An aspartate at the end of a helix, ringed in the starting model by three binder arginines, marked the site on the target, a RidA family protein from Nonomuraea. All structures and binding effects described here were computed, and experiments might show something different.

Target sequence: MTITRLNPDELHKTPGYSHITVVEAGRTAFLAGQCPLDVTGALVGEGDQDAQVDQVVANALTALAAVNARPEQVVRSVIYVVSQDRAALGGVWQRLLDSPLAAAFTTASTLLGVTQLGFTGQLVELDLTAALGD

Starting minibinder, 71 residues: MSLEEQAREYAERRVEEFAKAYEENIERKKERAGGDEEEIAEIERLVDEQYESMYRTVTRRKLRRLREAQQ

The predicted pose of the binder on its target:
Amino acid sequence: MTITRLNPDELHKTPGYSHITVVEAGRTAFLAGQCPLDVTGALVGEGDQDAQVDQVVANALTALAAVNARPEQVVRSVIYVVSQDRAALGGVWQRLLDSPLAAAFTTASTLLGVTQLGFTGQLVELDLTAALGD
Amino acid sequence: MSLEEQAREYAERRVEEFAKAYEENIERKKERAGGDEEEIAEIERLVDEQYESMYRTVTRRKLRRLREAQQ
Repeated sequence: MTITRLNPDELHKTPGYSHITVVEAGRTAFLAGQCPLDVTGALVGEGDQDAQVDQVVANALTALAAVNARPEQVVRSVIYVVSQDRAALGGVWQRLLDSPLAAAFTTASTLLGVTQLGFTGQLVELDLTAALGD
Repeated sequence: MSLEEQAREYAERRVEEFAKAYEENIERKKERAGGDEEEIAEIERLVDEQYESMYRTVTRRKLRRLREAQQ
């Protein structure tokens, strides 16, 4: 399994993500969006963005482990934040980089603010794709 | 307190906060092992390695931010 991260000099310097991630041959895992829910489906950290980031990271690590993937094998990341405040988006990004999932955000990544997510009170969601090899 | 000590203290707090979020997932995984002591020990070893790695990475990242802010 070979994963290549490319950052052409013609494009801006990123704050850590890669402009392009290329995956050569092998199995790919598409994870469902990871939400800040506990095992019973109850929201963790209502009104608390930081607590929700931590729970989403925990859930993402759990899902990756189920397919024997490490964070470094994440090849696409989309980060959804319920907020119109750009500082809140930056806070989520920073907390993700200060987590055990940090390597997942060195790949092709998108960070965006949204009006709502699917569960009541949900503020954060991660949509990850991982390369598993053969 | 030195910048190095401040960064280590920050990383300790981050690991503690994250561990609270992760512990239920890990306990559930251990329950699924059904008393298999070897599998449980492996789960605990992997989690300890994850926390230790997180601690070192977060310390380094925080120290860099503290040094940049002092400039």

The binder's first helix laid F18, Y22 and N25 along the target helix that carries D54 through T62. Its second helix faced the aspartate, target D98, and the adjoining loop at S99 and P100. Each round mutated the best design so far, called the incumbent.

Round 1 changed V to I at position 58, where the valine rested against target D98. Per the model, the mutation probably impaired recognition of the target, and it was dropped. Isoleucine still touched D98, but binder M54 lost its contact with target S99. The extra methyl group may have disturbed the fit beside the loop.

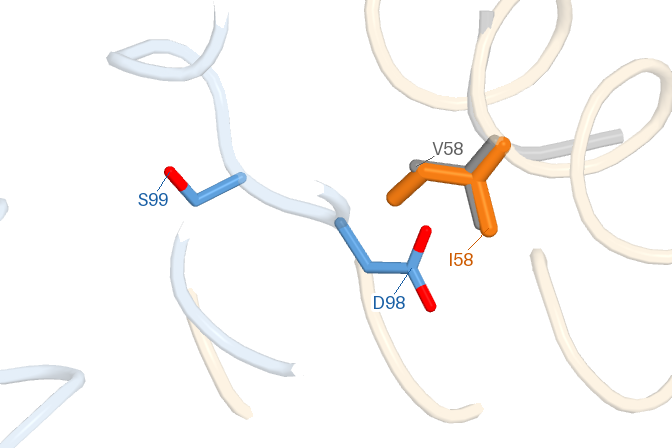
V to I at position 58 near target D98 and S99, with the old side chain gray, the new one orange and target residues blue. Throughout, dashed lines are the polar contacts of just the one model drawn; a bond that most other predictions lack is treated as absent in the text.

Round 2 combined A to L at position 21 with M to W at position 54. The alanine had touched target D54, and the methionine target S99 and P100. Predicted binding was far weaker than the incumbent's. Leucine reached target Q55 and A58 as well, and tryptophan hydrogen-bonded to the backbone of D98 and S99, while binder R14 lost its own bond to that backbone. Either larger side chain may have crowded the interface despite adding contacts.

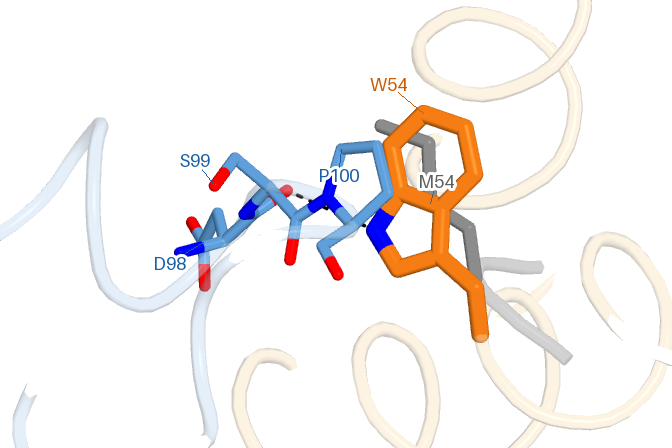
M to W at position 54, with target D98, S99 and P100.

Round 3 changed R to A at position 28, where the arginine lay against target V39. Set against the incumbent, the variant was about equal in modelled binding and was not adopted. Alanine made no lasting contact, while binder N25 gained a hydrogen bond to target Q55. The contact with V39 appeared dispensable.

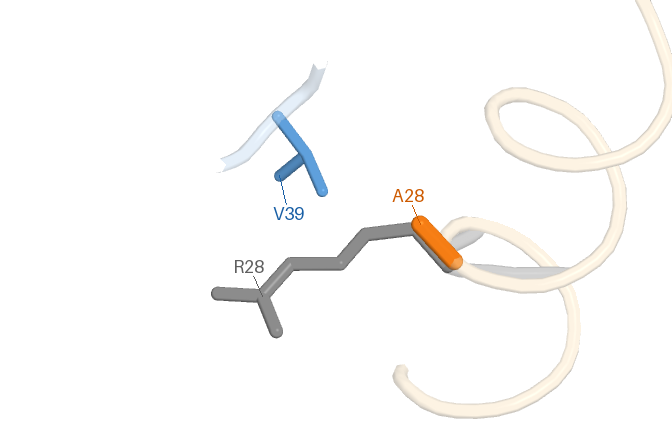
R to A at position 28, with target V39.

Round 4 changed K to M at position 29, where the lysine only grazed target A65. Predicted affinity increased, and this variant became the incumbent. Methionine settled against target T62, and binder R61 gained a hydrogen bond to target Q94, although binder Y10 and R14 lost theirs to D98. A flexible, nonpolar side chain plausibly suited the threonine's methyl group better than a charged one did.

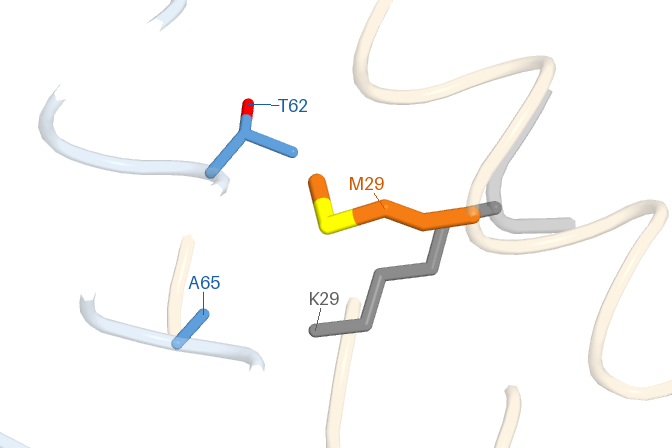
K to M at position 29, with target T62 and A65.

Round 5 paired Y to F at position 22 with E to R at position 49. The tyrosine had covered target A58 and L61, while the glutamate had no stable partner. The pair probably left the binder holding less tightly, by the model's estimate. Phenylalanine kept both contacts and arginine found none, so the contacts did not explain the loss.

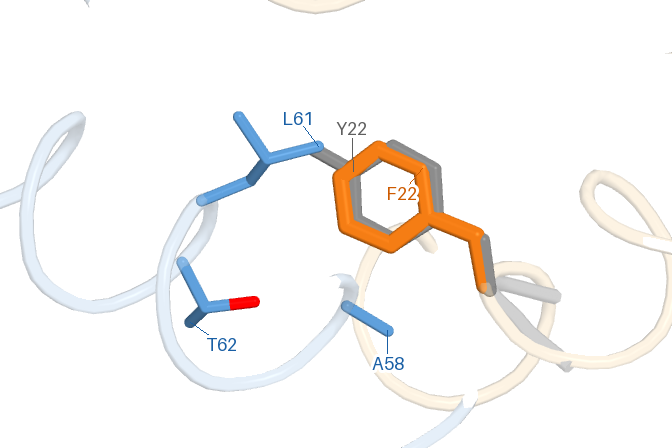
Y to F at position 22, with target A58, L61 and T62.

Round 6 joined R to A at position 28 with T to N at position 57. The arginine had touched target V39, and the threonine had brushed target L97 and A102. Computed binding strength grew, and both mutations joined M29 in the incumbent. Alanine again made no contact, but asparagine hydrogen-bonded to the backbone of L97, and binder N25 nestled against target A58. Because the alanine alone had been neutral, the longer reach of the asparagine amide was the likelier cause, although it was never tested separately.

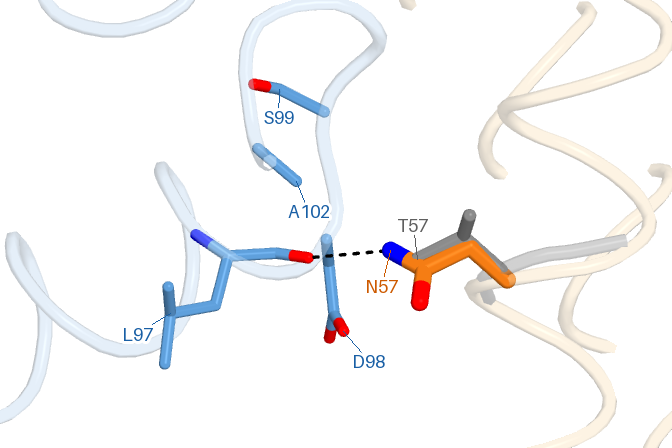
T to N at position 57, with target L97, D98, S99 and A102.

Round 7 introduced E to Y at position 17 and L to K at position 46. The glutamate had formed a salt bridge with target R95 while lying near the like charge of target D54, and the leucine had skimmed target A65. The model indicated that recognition was probably impaired. Tyrosine leaned on D54, and lysine hydrogen-bonded to target N68. Losing the salt bridge may have outweighed the relief from repulsion, though the lysine could also have contributed.

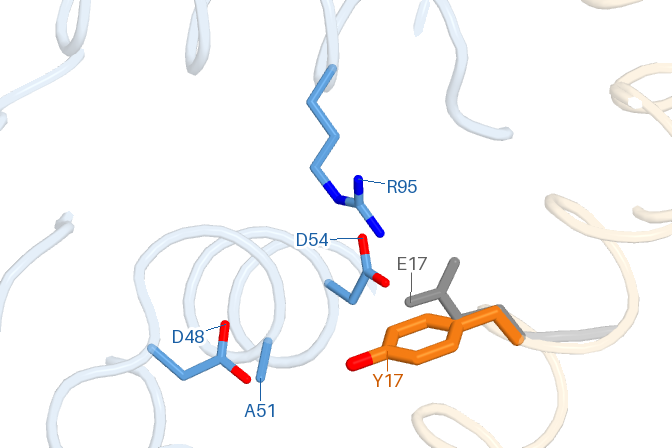
E to Y at position 17, with target D48, A51, D54 and R95.

Round 8 combined Y to F at position 22, over target A58 and L61, with R to W at position 61. That arginine had hydrogen-bonded to target Q94, lain along L97 and formed a salt bridge with D98. Binding was predicted to be far weaker than the incumbent's. Phenylalanine preserved the ring contacts, whereas tryptophan touched only Q94. The lost charge pairing was a plausible cause, although the phenylalanine had also figured in a loss in round 5.

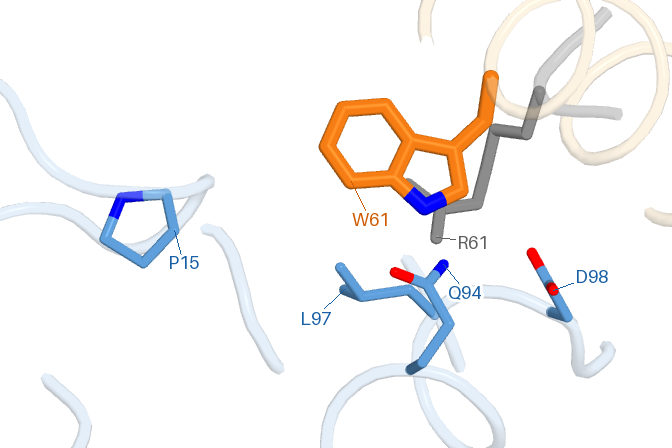
R to W at position 61, with target P15, Q94, L97 and D98.

Round 9 paired M to F at position 54 with R to W at position 61, replacing the methionine on target S99 and P100 and the arginine spanning Q94, L97 and D98. Against the incumbent, modelled binding was far inferior. Tryptophan now lay across D98, S99 and P100, bonding to the S99 backbone, while phenylalanine merely grazed target D54 and A58. Binder N25 and M29 also lost contacts, which suggested that the whole binder had shifted.

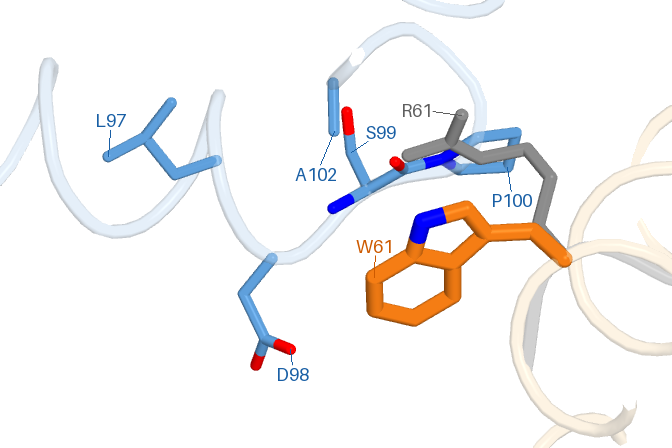
R to W at position 61, with the old binder laid onto the new pose beside target L97 through P100 and A102.

Round 10 changed M to E at position 29, where the methionine sat on target T62. Predicted affinity decreased, so methionine stayed. Glutamate made only glancing contact with T62 and A65, and binder N25 lost its bond to target Q55 and its packing against A58. With lysine and glutamate both faring worse than methionine, this position seemed to prefer nonpolar packing to either charge.

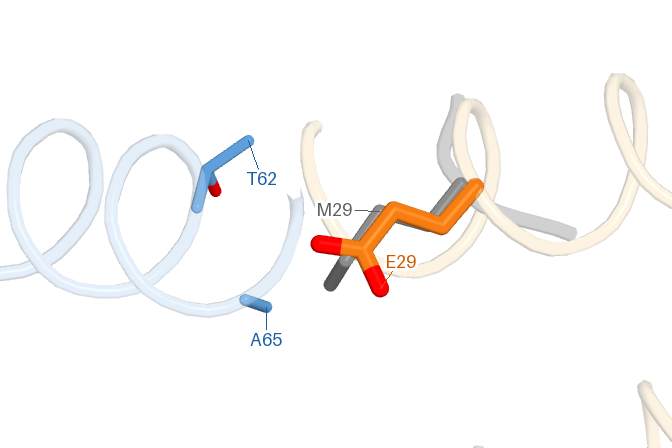
M to E at position 29, with target T62 and A65.

Round 11 made two mutations, Y to L at position 22 and E to A at position 49. The tyrosine had covered target A58 and L61, and in this incumbent the glutamate formed a salt bridge with target R70. The variant was expected to bind much less tightly. Leucine reached only A58, the salt bridge vanished, and binder N25 lost its bonds to target Q55 and the A58 backbone. The aromatic ring may have helped to seat N25 one turn away, but its loss could not be separated from that of the bridge.

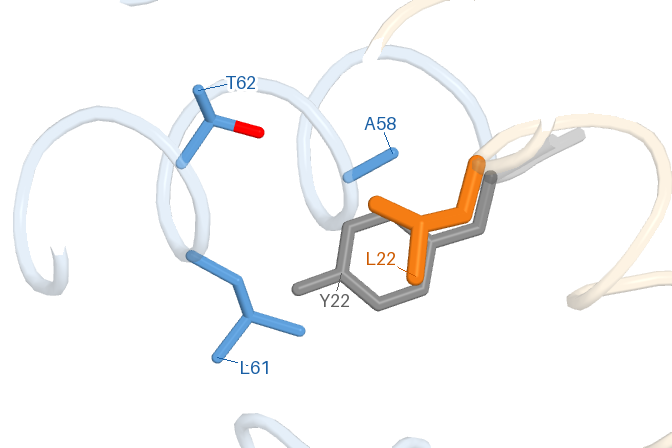
Y to L at position 22, with target A58, L61 and T62.

Round 12 combined E to Q at position 49, the partner of target R70, with M to Y at position 54, over target S99 and P100. Computed binding strength shrank. Neutral glutamine did not hold R70, while tyrosine kept the loop contacts and bonded to the backbone of target D98. As in round 2, a new backbone bond from an aromatic residue did not ensure a gain. The added bulk, the missing charge or both may have been responsible.

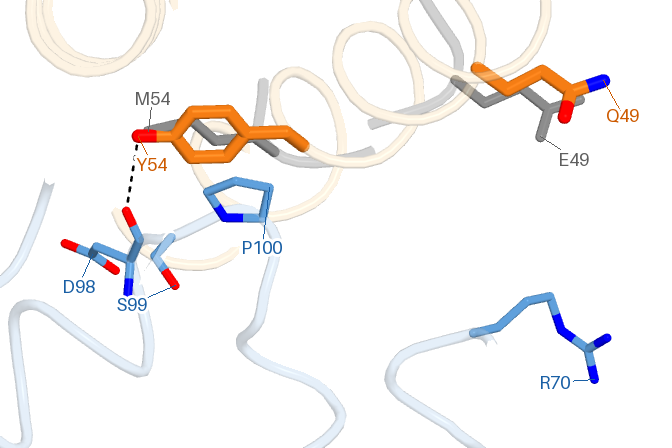
M to Y at position 54 and E to Q at position 49, with target R70, D98, S99 and P100.

Round 13 changed F to L at position 18, whose ring spanned target D54, V57, A58, L61 and P100. Per the model, recognition probably remained intact, and the incumbent was kept. Leucine touched only V57 and P100, but new hydrogen bonds linked binder Y10 to target D98 and the backbone of binder A21 to target Q55. Either the smaller hydrophobic contact sufficed or these adjustments compensated.

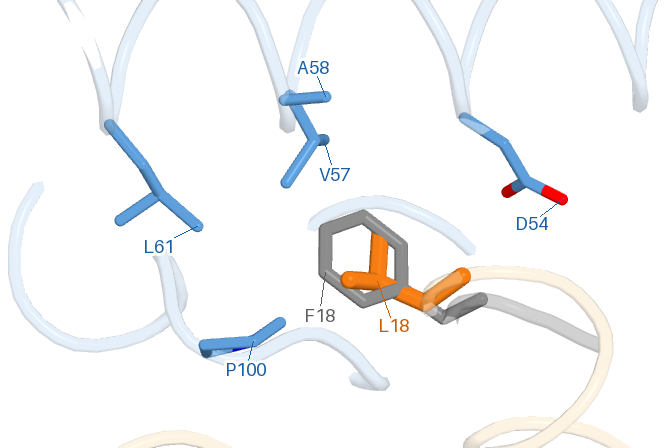
F to L at position 18, with target D54, V57, A58, L61 and P100.

Round 14 introduced R to Q at position 61 and R to K at position 65. Both arginines had formed salt bridges with target D98, and the first also contacted Q94 and L97. Predicted binding was weaker than the incumbent's. Glutamine scarcely reached D98, lysine only brushed Q94, and binder R14 lost its bridge to target D54. Lysine kept the charge without keeping the pairing, which suggested that arginine's length and forked guanidinium group mattered here.

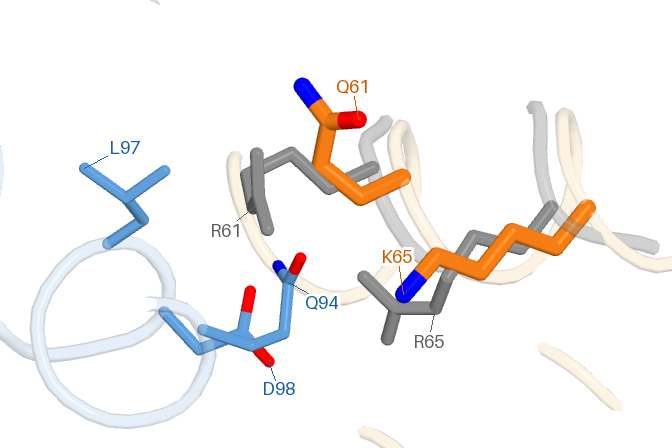
R to Q at position 61 and R to K at position 65, with target Q94, L97 and D98.

Round 15 changed M to D at position 54, where the methionine met target S99 and P100. Modelled binding was essentially indistinguishable from that of the incumbent, which stayed in place. Aspartate kept both contacts, and binder Y10 and R14 regained hydrogen bonds to target D98. The position evidently did not require a hydrophobic side chain, so any penalty from the aromatic replacements more likely reflected their size.

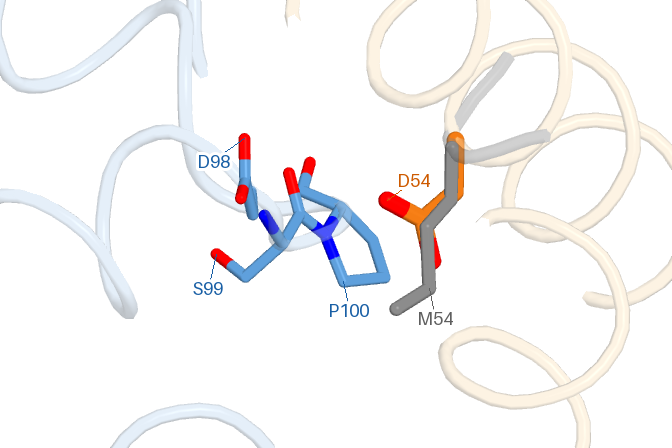
M to D at position 54, with target D98, S99 and P100.

Round 16 paired E to Y at position 17 with N to L at position 25. The glutamate had bridged to target R95, and the asparagine had hydrogen-bonded to target Q55, N59, T62 and the A58 backbone. Predicted affinity decreased sharply, and the model could not place the binder reliably, so no new contacts could be read. Leucine resembles asparagine in size, but its side chain cannot form hydrogen bonds. Since the tyrosine had accompanied a milder loss in round 7, removal of the amide probably did much of the damage.

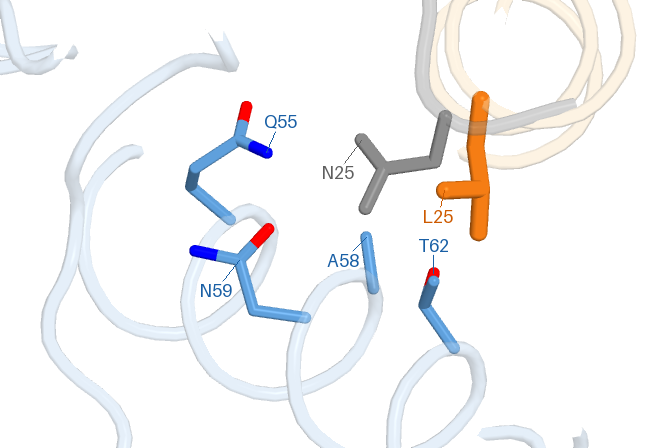
N to L at position 25, with the variant laid onto the earlier design's pose beside target Q55, A58, N59 and T62.

The best design overall was therefore the incumbent from round 6, carrying R to A at position 28, K to M at position 29 and T to N at position 57. It was predicted to bind better than the starting design, and its interface was modelled with confidence.

Final sequence: MSLEEQAREYAERRVEEFAKAYEENIEAMKERAGGDEEEIAEIERLVDEQYESMYRNVTRRKLRRLREAQQ

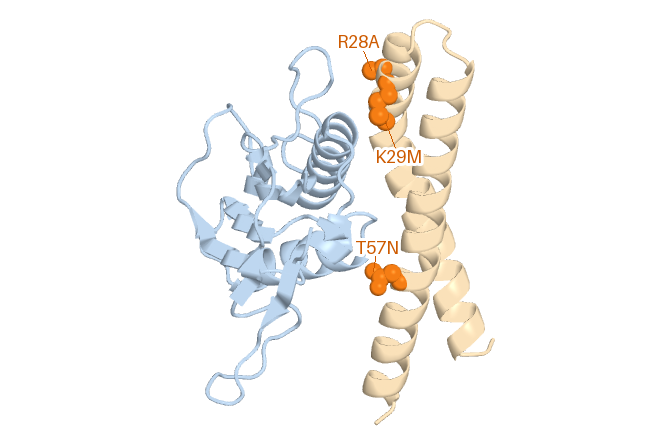
The whole final complex, with the target pale blue, the binder pale orange and the side chains that differ from the start as orange spheres.

The predictions favored a binder that held two neighboring patches. On the first helix, that meant an amide at position 25 to bond with target Q55, N59 and T62, a tyrosine at 22 over target A58 and L61, and a nonpolar side chain at 29 against T62. Either phenylalanine or leucine served at 18, and position 28 needed no contact. On the second helix, the predictions favored arginines at 61 and 65 to pair with target D98, probably an asparagine at 57 for the backbone of target L97, and valine over isoleucine at 58. Glutamates at 17 and 49, facing target R95 and R70, seemed worth keeping, though they were altered only in double mutants. The changes to avoid were a charge at 29 and, on the evidence of paired mutations, aromatic bulk at 54 or 61 and loss of the polar groups at 25 and 61. Additional contacts did not in themselves improve predicted binding.